The starting design is a nanobody that sits with all three of its CDR loops against the target, a GIY-YIG domain-containing protein from Eubacteriales. The structures here are computer models, and every effect on binding is a prediction drawn from them, not a measurement.

Target sequence: MFNKIIDKIKGAGVLSLSLEEASKKASTSMGCYKLYLDGVKYVGRAENGLRKEFDRLYNLKGRTLAEKEIKANRDKISVSFVILPTKEKCREIEMKWINQLKPEWNKLKM

Starting nanobody: QVQLVESGGGLVQAGGSLRLSCAASGSTFRIQLMGWYRQAPGKERELVAAIQPEIDDTYYADSVKGRFTISRDNAKNTVYLQMNSLKPEDTAVYYCAAKLGYSSYPYWGQGTQVTVSS

Structure prediction before any mutation:
């Protein structure tokens, strides 16, 4: 319930960017992110910077099944993110979100 | 632009307490992460505590866990650091910092001195 309420409030336009916009405008700080396509489809972490990670995601070659989904939908995906102070927090929050949300694309096998 | 003003530093005996405040002003609606760093003479600046209100999450360095508490008053755009059971090794200049969602660089306060005598 709590995460659904927060996601709904954020999805109403606050901090919601297209993946392309995020690749150019997101913070360069580390953090965690969600990819949206009719709900949360993927959760990841950006230990080396959110903007760099969104740039990588926007320009994926699509080697894994998850990457193929992101590549195929890159212009329809919107994103949200949070800035976090350490790589350990990035891993912790990513794991928490994956467990809570069970995003479809995180479940895809090689 | 964001401006950060720290207050609450000073001299205190070991075992004592202090409460630091960091008031943010300006375009504060974009702040995603606020925290406290400290720098002792001859040492590098280190992260002490941080708060991420979007996900109701906090961080503490191992050296301060159980003794320091970070909190936020959203109505005043103010972050606090309650420092209990202070030790001489907590002596440092404490800096407030803020990171915005669309900024490449953090904003820093001017720092406030905390001195813990034995």
């Amino acid at each position: 319930m709590f995460n659904k309420i927060i996601d709904k409030i954020k999805g109403a336009g606050v901090l919601s960017l297209s993946l392309e916009e995020a690749s150019k405008k997101a913070s360069t700080s580390m953090g965690c992110y969600k990819l949206y396509l009719d709900g949360v489809k993927y959760v990841g972490r950006a230990e080396n910077g959110l903007r760099k990670e969104f740039d990588r995601l926007y320009n994926l070659k699509g080697r894994t099944l998850a990457e193929k989904e992101i590549k195929a939908n890159r212009d329809k995906i919107s994103v949200s993110f949070v800035i976090l102070p350490t790589k350990e927090k990035c891993r912790e929050i990513e794991m928490k979100w994956i467990n809570q949300l069970k995003p479809e694309w995180n479940k895809l096998k090689m | 632009q964001v401006q950060l003003v720290e207050s609450g530093g000073g001299l205190v005996q070991a075992g004592g307490s202090l409460r630091l405040s960091c008031a943010a002003s300006g375009s504060t609606f974009r702040i995603q992460l606020m925290g406290w760093y400290r720098q002792a003479p001859g040492k590098e600046r280190e992260l002490v505590a941080a708060i991420q209100p979007e996900i109701d999450d906090t961080y503490y360095a191992d050296s301060v866990k159980g003794r320091f508490t970070i909190s936020r008053d959203n109505a005043k755009n103010t972050v606090y650091l309650q420092m209990n059971s202070l030790k001489p090794e907590d002596t440092a200049v404490y800096y407030c910092a803020a990171k915005l969602g669309y900024s490449s660089y953090p904003y820093w306060g001017q720092g406030t001195q905390v001195t813990v005598s034995s």

Residues are numbered straight along each chain, with no antibody numbering scheme. The nanobody's CDR1 and CDR2 gather around a target strand and the loop after it, from Phe81 to Thr86, and CDR2 continues onto the helix bearing Lys89 and Ile93. CDR3 reaches the target's Leu17, Ser27, Thr28 and Arg51. Each step makes one or two replacements in the parent, meaning the best design so far, and is judged against it.

Step 1 is S103R, in CDR3, where the binder's Ser103 makes a backbone hydrogen bond to the target's Ser27. The result is a large predicted loss, and the variant has no reliable bound pose. Arginine has a backbone too, so the trouble probably lies in its long, positive side chain, which may be unwelcome near the target's Arg51.

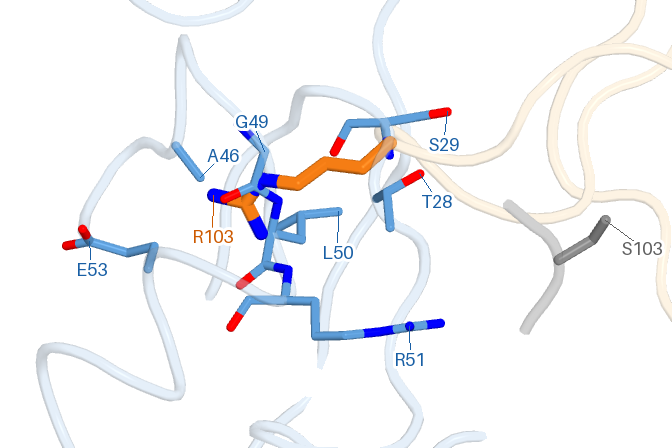
S103R near the target's Thr28, Ser29 and Arg51, with the old side chain gray, the new one orange and target residues blue. Throughout, dashed lines are the polar contacts of just the one model drawn; the description keeps to bonds found in a majority of the models.

Step 2 pairs L33F in CDR1 with I55Q in CDR2. The binder's Leu33 rests on the target's Ile83, Leu84 and Pro85, while its Ile55 lies against Val82 and Ile93. This variant is a far poorer predicted binder and cannot be placed with confidence. A ring might crowd the first site, or a polar amide might suit the greasy second site badly, but the pair cannot tell us which.

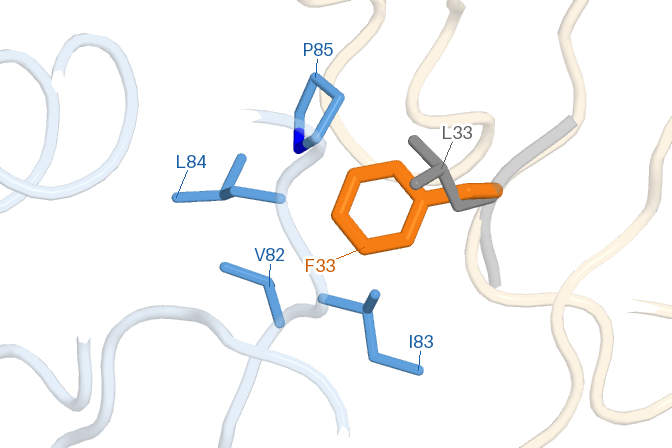
L33F beside target residues Val82 through Pro85.

Step 3 combines E54H in CDR2 and L100V in CDR3. Glu54 only grazes the target's Lys10 and Val82, and Leu100 is just as lightly in touch with Ser27 and Ile83. Predicted binding falls sharply, leaving no dependable pose. Such faint contacts do not explain the fall, though a changed charge or loop shape could contribute.

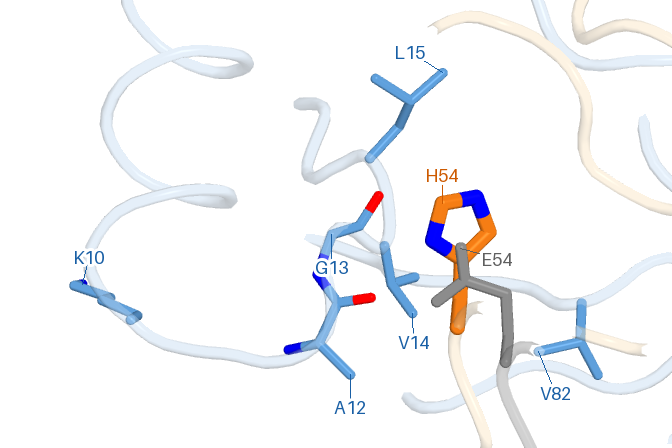
E54H with the target's Lys10, Val14 and Val82.

In step 4 the replacements are D57H and Y102F. Asp57, in CDR2, packs against the target's Lys89 and forms a salt bridge with it, while also lying near the like-charged Glu92. Tyr102, in CDR3, leans on the target's Leu17. Together they bring a large predicted loss and an uncertain binding position. Histidine is mostly neutral, so losing the salt bridge is a plausible cause, although this step does not separate the two changes.

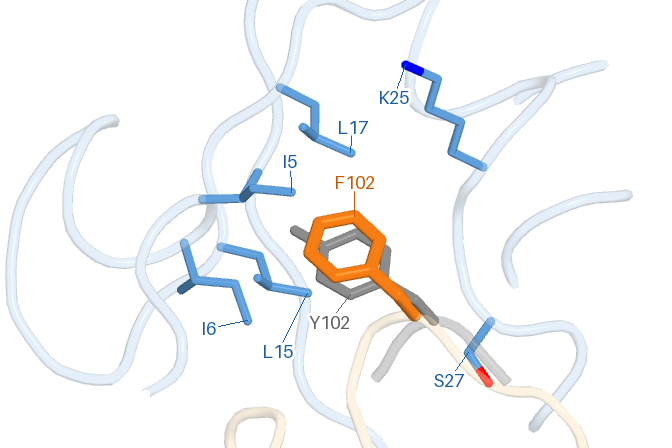
Y102F among the target's Ile5, Leu17, Lys25 and Ser27.

Step 5 changes neighbors in CDR1 with Q32M and L33P. Gln32 hydrogen-bonds to the target backbone at Phe81 and Ile83 and lies against the latter, while Leu33 covers Ile83 through Pro85. The design is a much poorer predicted binder, with no convincing pose. Either replacement could be responsible: methionine lacks glutamine's hydrogen-bonding amide, and proline shortens the side chain while constraining the backbone.

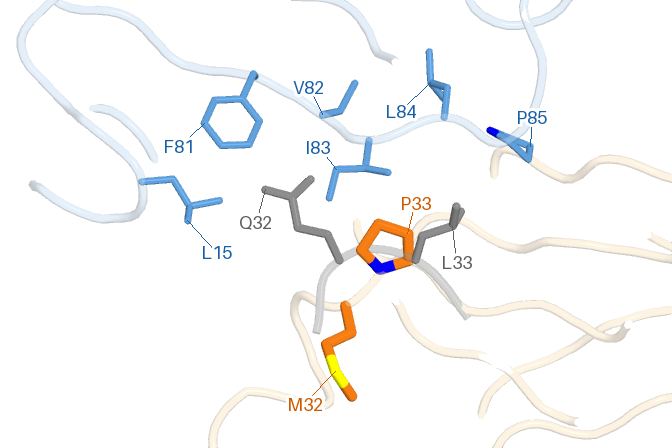
Q32M and L33P along target residues Phe81 through Pro85.

Step 6 makes G101S in CDR3, where Gly101 shares a backbone-to-backbone hydrogen bond with the target's Ser27. This gives a predicted gain, and the variant becomes the parent. Ser101 keeps the bond, the pose shifts, and the binder's Gln32 now also touches Val82. Since serine adds no clear contact of its own, a small side chain may help by steadying a loop that glycine leaves flexible.

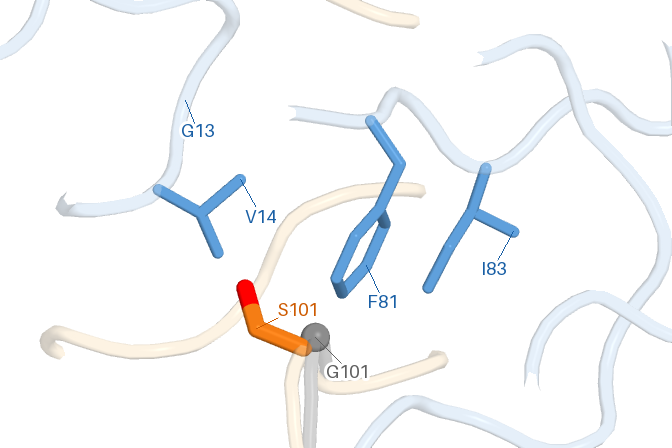
G101S near the target's Gly13, Val14, Phe81 and Ile83.

Step 7 tries S103V. In the shifted pose, Ser103 only brushes the target's Ser27 and Thr28. Predicted binding is essentially unchanged, so the parent stays. Val103 restores the backbone hydrogen bond to Ser27, while the binder's Tyr102 gives up a contact it has with Lys25 in the parent. Those effects may cancel, and the position appears to accept a compact side chain, polar or not.

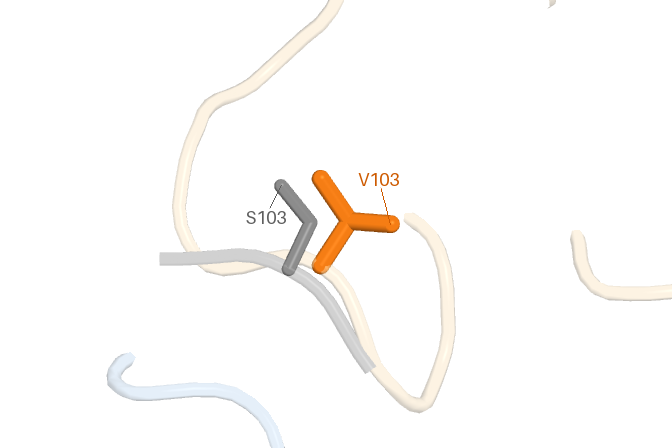
S103V, with no target residue close enough to be drawn.

Step 8 is L33G, at the CDR1 leucine that now lies over the target's Ile83 and Pro85. A large predicted loss follows, and no trustworthy pose remains. Here the change at this position stands alone. Glycine removes the whole side chain and loosens the backbone, suggesting that leucine's fit against this hydrophobic patch helps seat the nanobody.

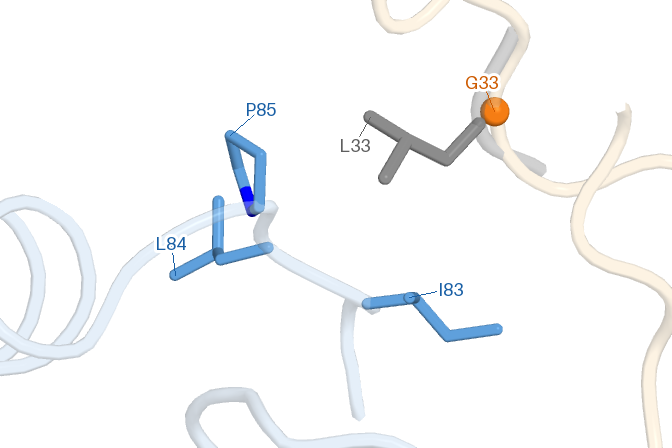
L33G next to the target's Ile83, Leu84 and Pro85.

Step 9 brings together L100F and S103R in CDR3. Both original residues make only glancing contact, Leu100 with the target's Ser27 and Ile83, and Ser103 with Ser27 and Thr28. The combination is a far poorer predicted binder whose placement is unresolved. Arginine is a natural suspect after step 1, but the phenylalanine may share the blame.

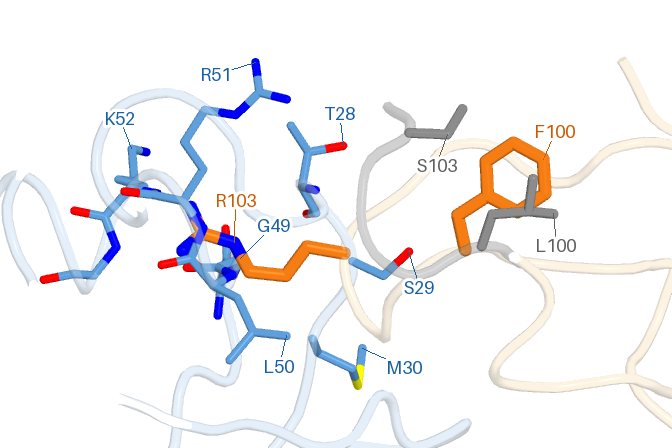
L100F and S103R, shown with the target's Thr28, Ser29, Arg51 and Lys52.

Step 10, S101A, removes the hydroxyl from the binder serine whose backbone bonds to the target's Ser27. The prediction is a draw, and serine is kept. Ala101 preserves that bond and touches Phe81. Elsewhere, the binder's Gln52 picks up Val82, and its Ser104 trades a backbone hydrogen bond to Thr28 for one from its side chain. The hydroxyl at position 101 seems dispensable, so the gain in step 6 probably comes from having a small side chain at all.

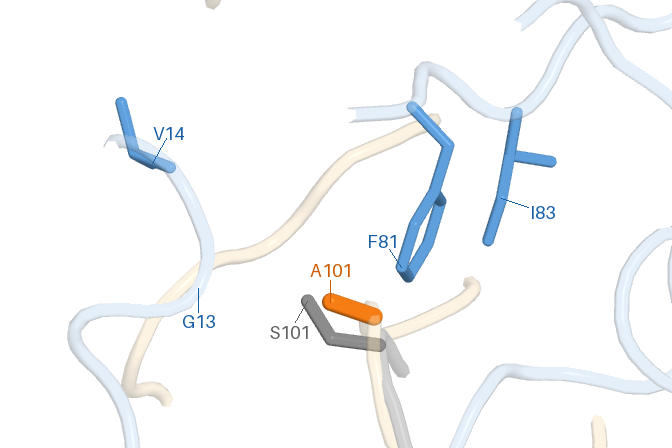
S101A with the target's Gly13, Val14, Phe81 and Ile83.

Step 11 lengthens a CDR3 residue through S104Q. Ser104 bonds to the target's Thr28 through its backbone and also hydrogen-bonds to Arg51. There is no real predicted gain or loss, and the parent stands. Gln104 retains the backbone bond and lies against Thr28, but the link to Arg51 is gone. The added packing may make up for it.

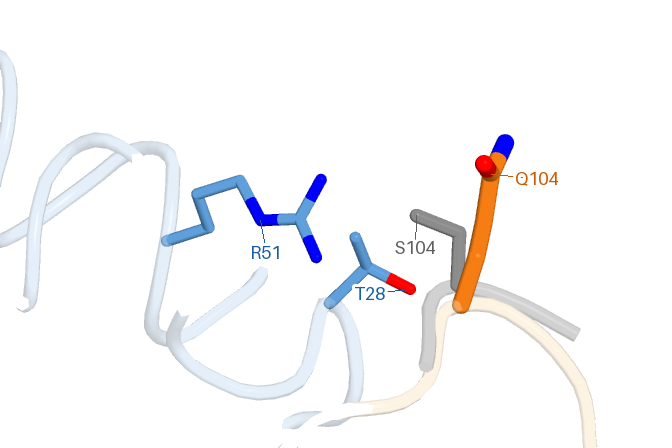
S104Q beside the target's Thr28 and Arg51.

Step 12 makes D57N, at the CDR2 aspartate that is salt-bridged to the target's Lys89 and close to Glu92. The predicted loss is large, with no well-defined complex. Asparagine is nearly the same shape but carries no charge, so attraction to Lys89 appears to matter more than any repulsion from Glu92. That reading also fits the histidine variant in step 4.

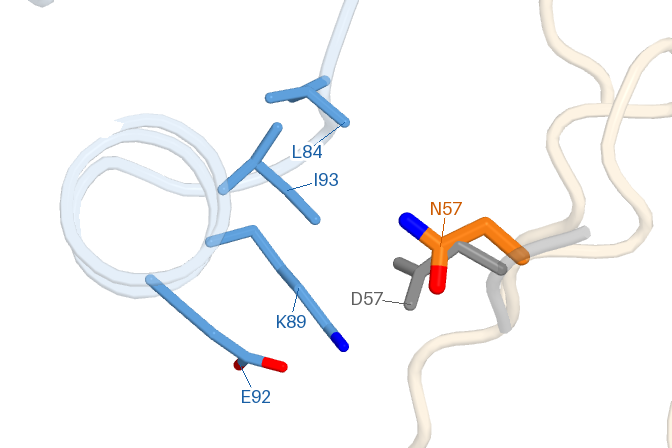
D57N with the target's Leu84, Lys89, Glu92 and Ile93.

Step 13 applies L100F alone, replacing the leucine that skims the target's Ser27 and Ile83. This is a poorer predicted binder, and it is set aside. Phe100 itself hardly reaches Ile83, but contacts around it change. The binder's Lys99 bonds to Ser29, and its Ser101 and Tyr102 meet Asp7. Meanwhile Gln32 loses its bond to the Phe81 backbone and its contact with Val82, and Ser104 loses its backbone bond to Thr28. The larger ring may reposition CDR3 at the expense of more useful interactions.

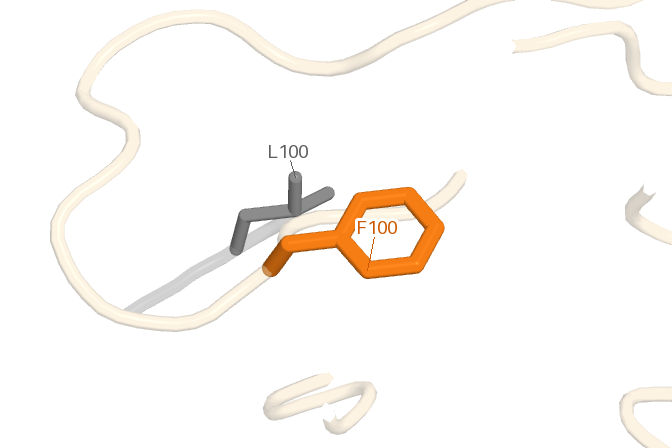
L100F, with no target residue near enough to appear.

Step 14 joins Y59D in CDR2 to S104T in CDR3. Tyr59 spreads across the target's Pro85, Thr86 and Lys89, while Ser104 bonds to Thr28 and Arg51. The outcome is a heavy predicted loss without a credible pose. Swapping a broad ring for a short acid is the more drastic change and the likelier cause, though threonine's branching could also interfere.

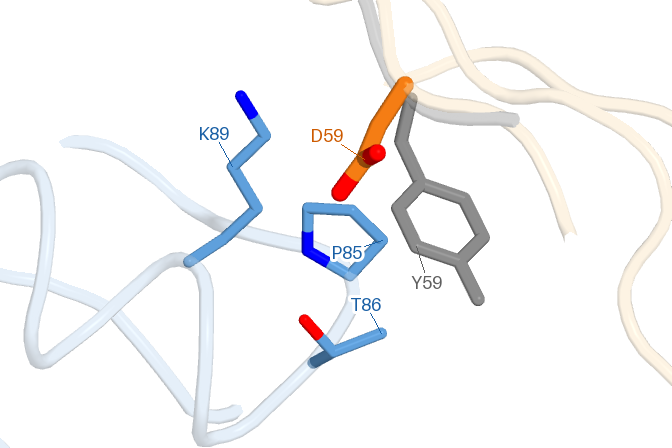
Y59D by the target's Pro85, Thr86 and Lys89.

Step 15 consists of P53K and Y102F. Pro53, in CDR2, has no consistent contact with the target, and Tyr102 rests on Leu17 and Lys25. The pair makes a better predicted binder and is carried forward as the parent. Lys53 likewise finds no lasting partner, while Phe102 lies against Leu17 and Phe81. The binder's Gln52 gains contact with Val82 as Ile55 loses it, and Asp57 stops packing against Lys89 but keeps the salt bridge. Dropping the hydroxyl may suit the ring's hydrophobic surroundings, or removing proline may let CDR2 settle differently. Neither can take sole credit, but phenylalanine's presence here adds to the suspicion that D57H caused the loss in step 4.

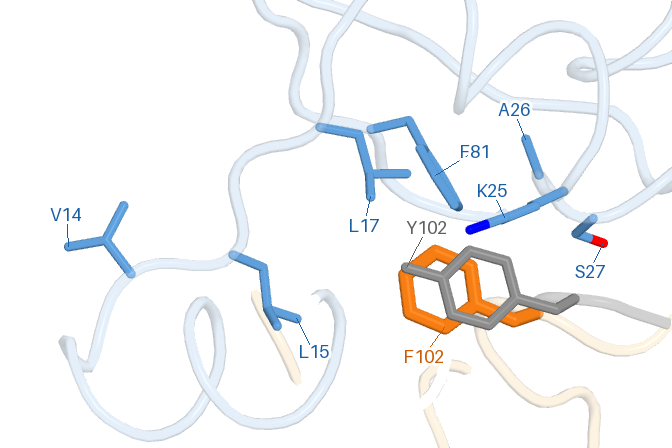
Y102F among the target's Leu15, Leu17, Lys25 and Phe81.

Step 16 couples R30F in CDR1 with S103V in CDR3. Arg30 scarcely meets the target's Ile6, and Ser103 sits loosely by Ser27 and Thr28. A predicted gain results, and both replacements are kept. Phe30 packs against Ile6 and Ile9, and Val103 makes the backbone bond to Ser27. The binder's Ile55 regains Val82, and its Phe102 adds Ile5 and Lys25. An aromatic ring plausibly suits the isoleucines of this target helix better than a charged arginine does. S103V alone was neutral in step 7, which points toward R30F, though the parent was different then.

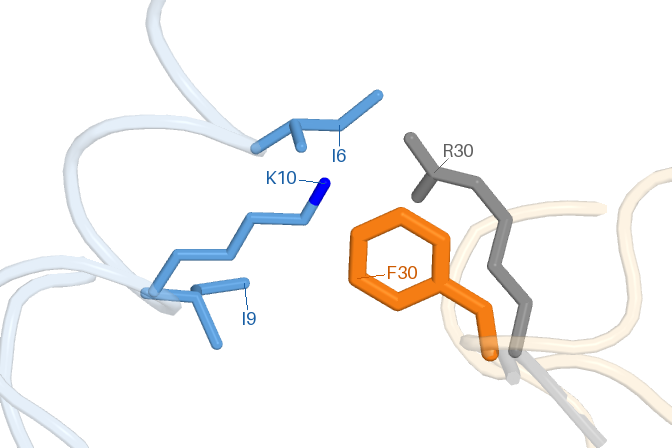
R30F against the target's Ile6, Ile9 and Lys10.

The best design overall is the one from step 16, carrying R30F, P53K, G101S, Y102F and S103V. It is a far better predicted binder than the start, and its interface is modeled with confidence.

Final nanobody: QVQLVESGGGLVQAGGSLRLSCAASGSTFFIQLMGWYRQAPGKERELVAAIQKEIDDTYYADSVKGRFTISRDNAKNTVYLQMNSLKPEDTAVYYCAAKLSFVSYPYWGQGTQVTVSS

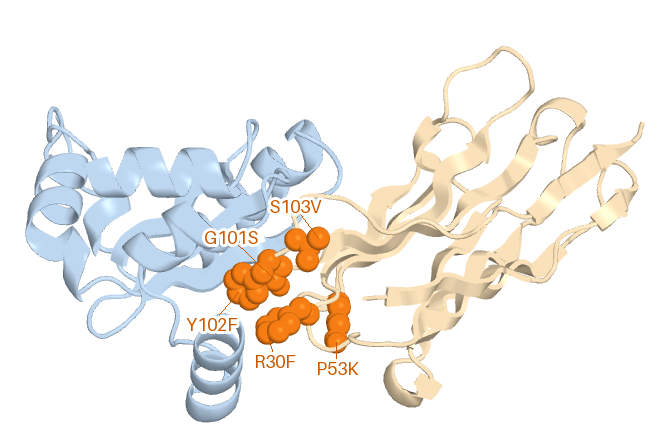
The whole final complex, with the target pale blue, the binder pale orange and the side chains that differ from the start as orange spheres.

For this target, the predictions favor a binder that covers the stretch from Phe81 to Pro85 and offers a negative charge to Lys89. The clearest evidence is for leucine at binder position 33 and aspartate at 57. Gln32 and Gln52 hydrogen-bond to the target's backbone, and Ile55 and Tyr59 add packing, although none of these four was changed on its own.

The predictions also favor designs with hydrophobic rings facing the target's N-terminal helix: Phe30 against Ile6 and Ile9, and Phe102 among Phe2, Ile5, Leu17 and Phe81. Near the target's Ser27 and Thr28, CDR3 relies largely on backbone hydrogen bonds, with small serine or alanine suiting position 101, compact serine or valine 103, and polar serine or glutamine 104. They argue against stripping the side chain from binder position 33, neutralizing 57, putting arginine at 103, or enlarging Leu100 to phenylalanine.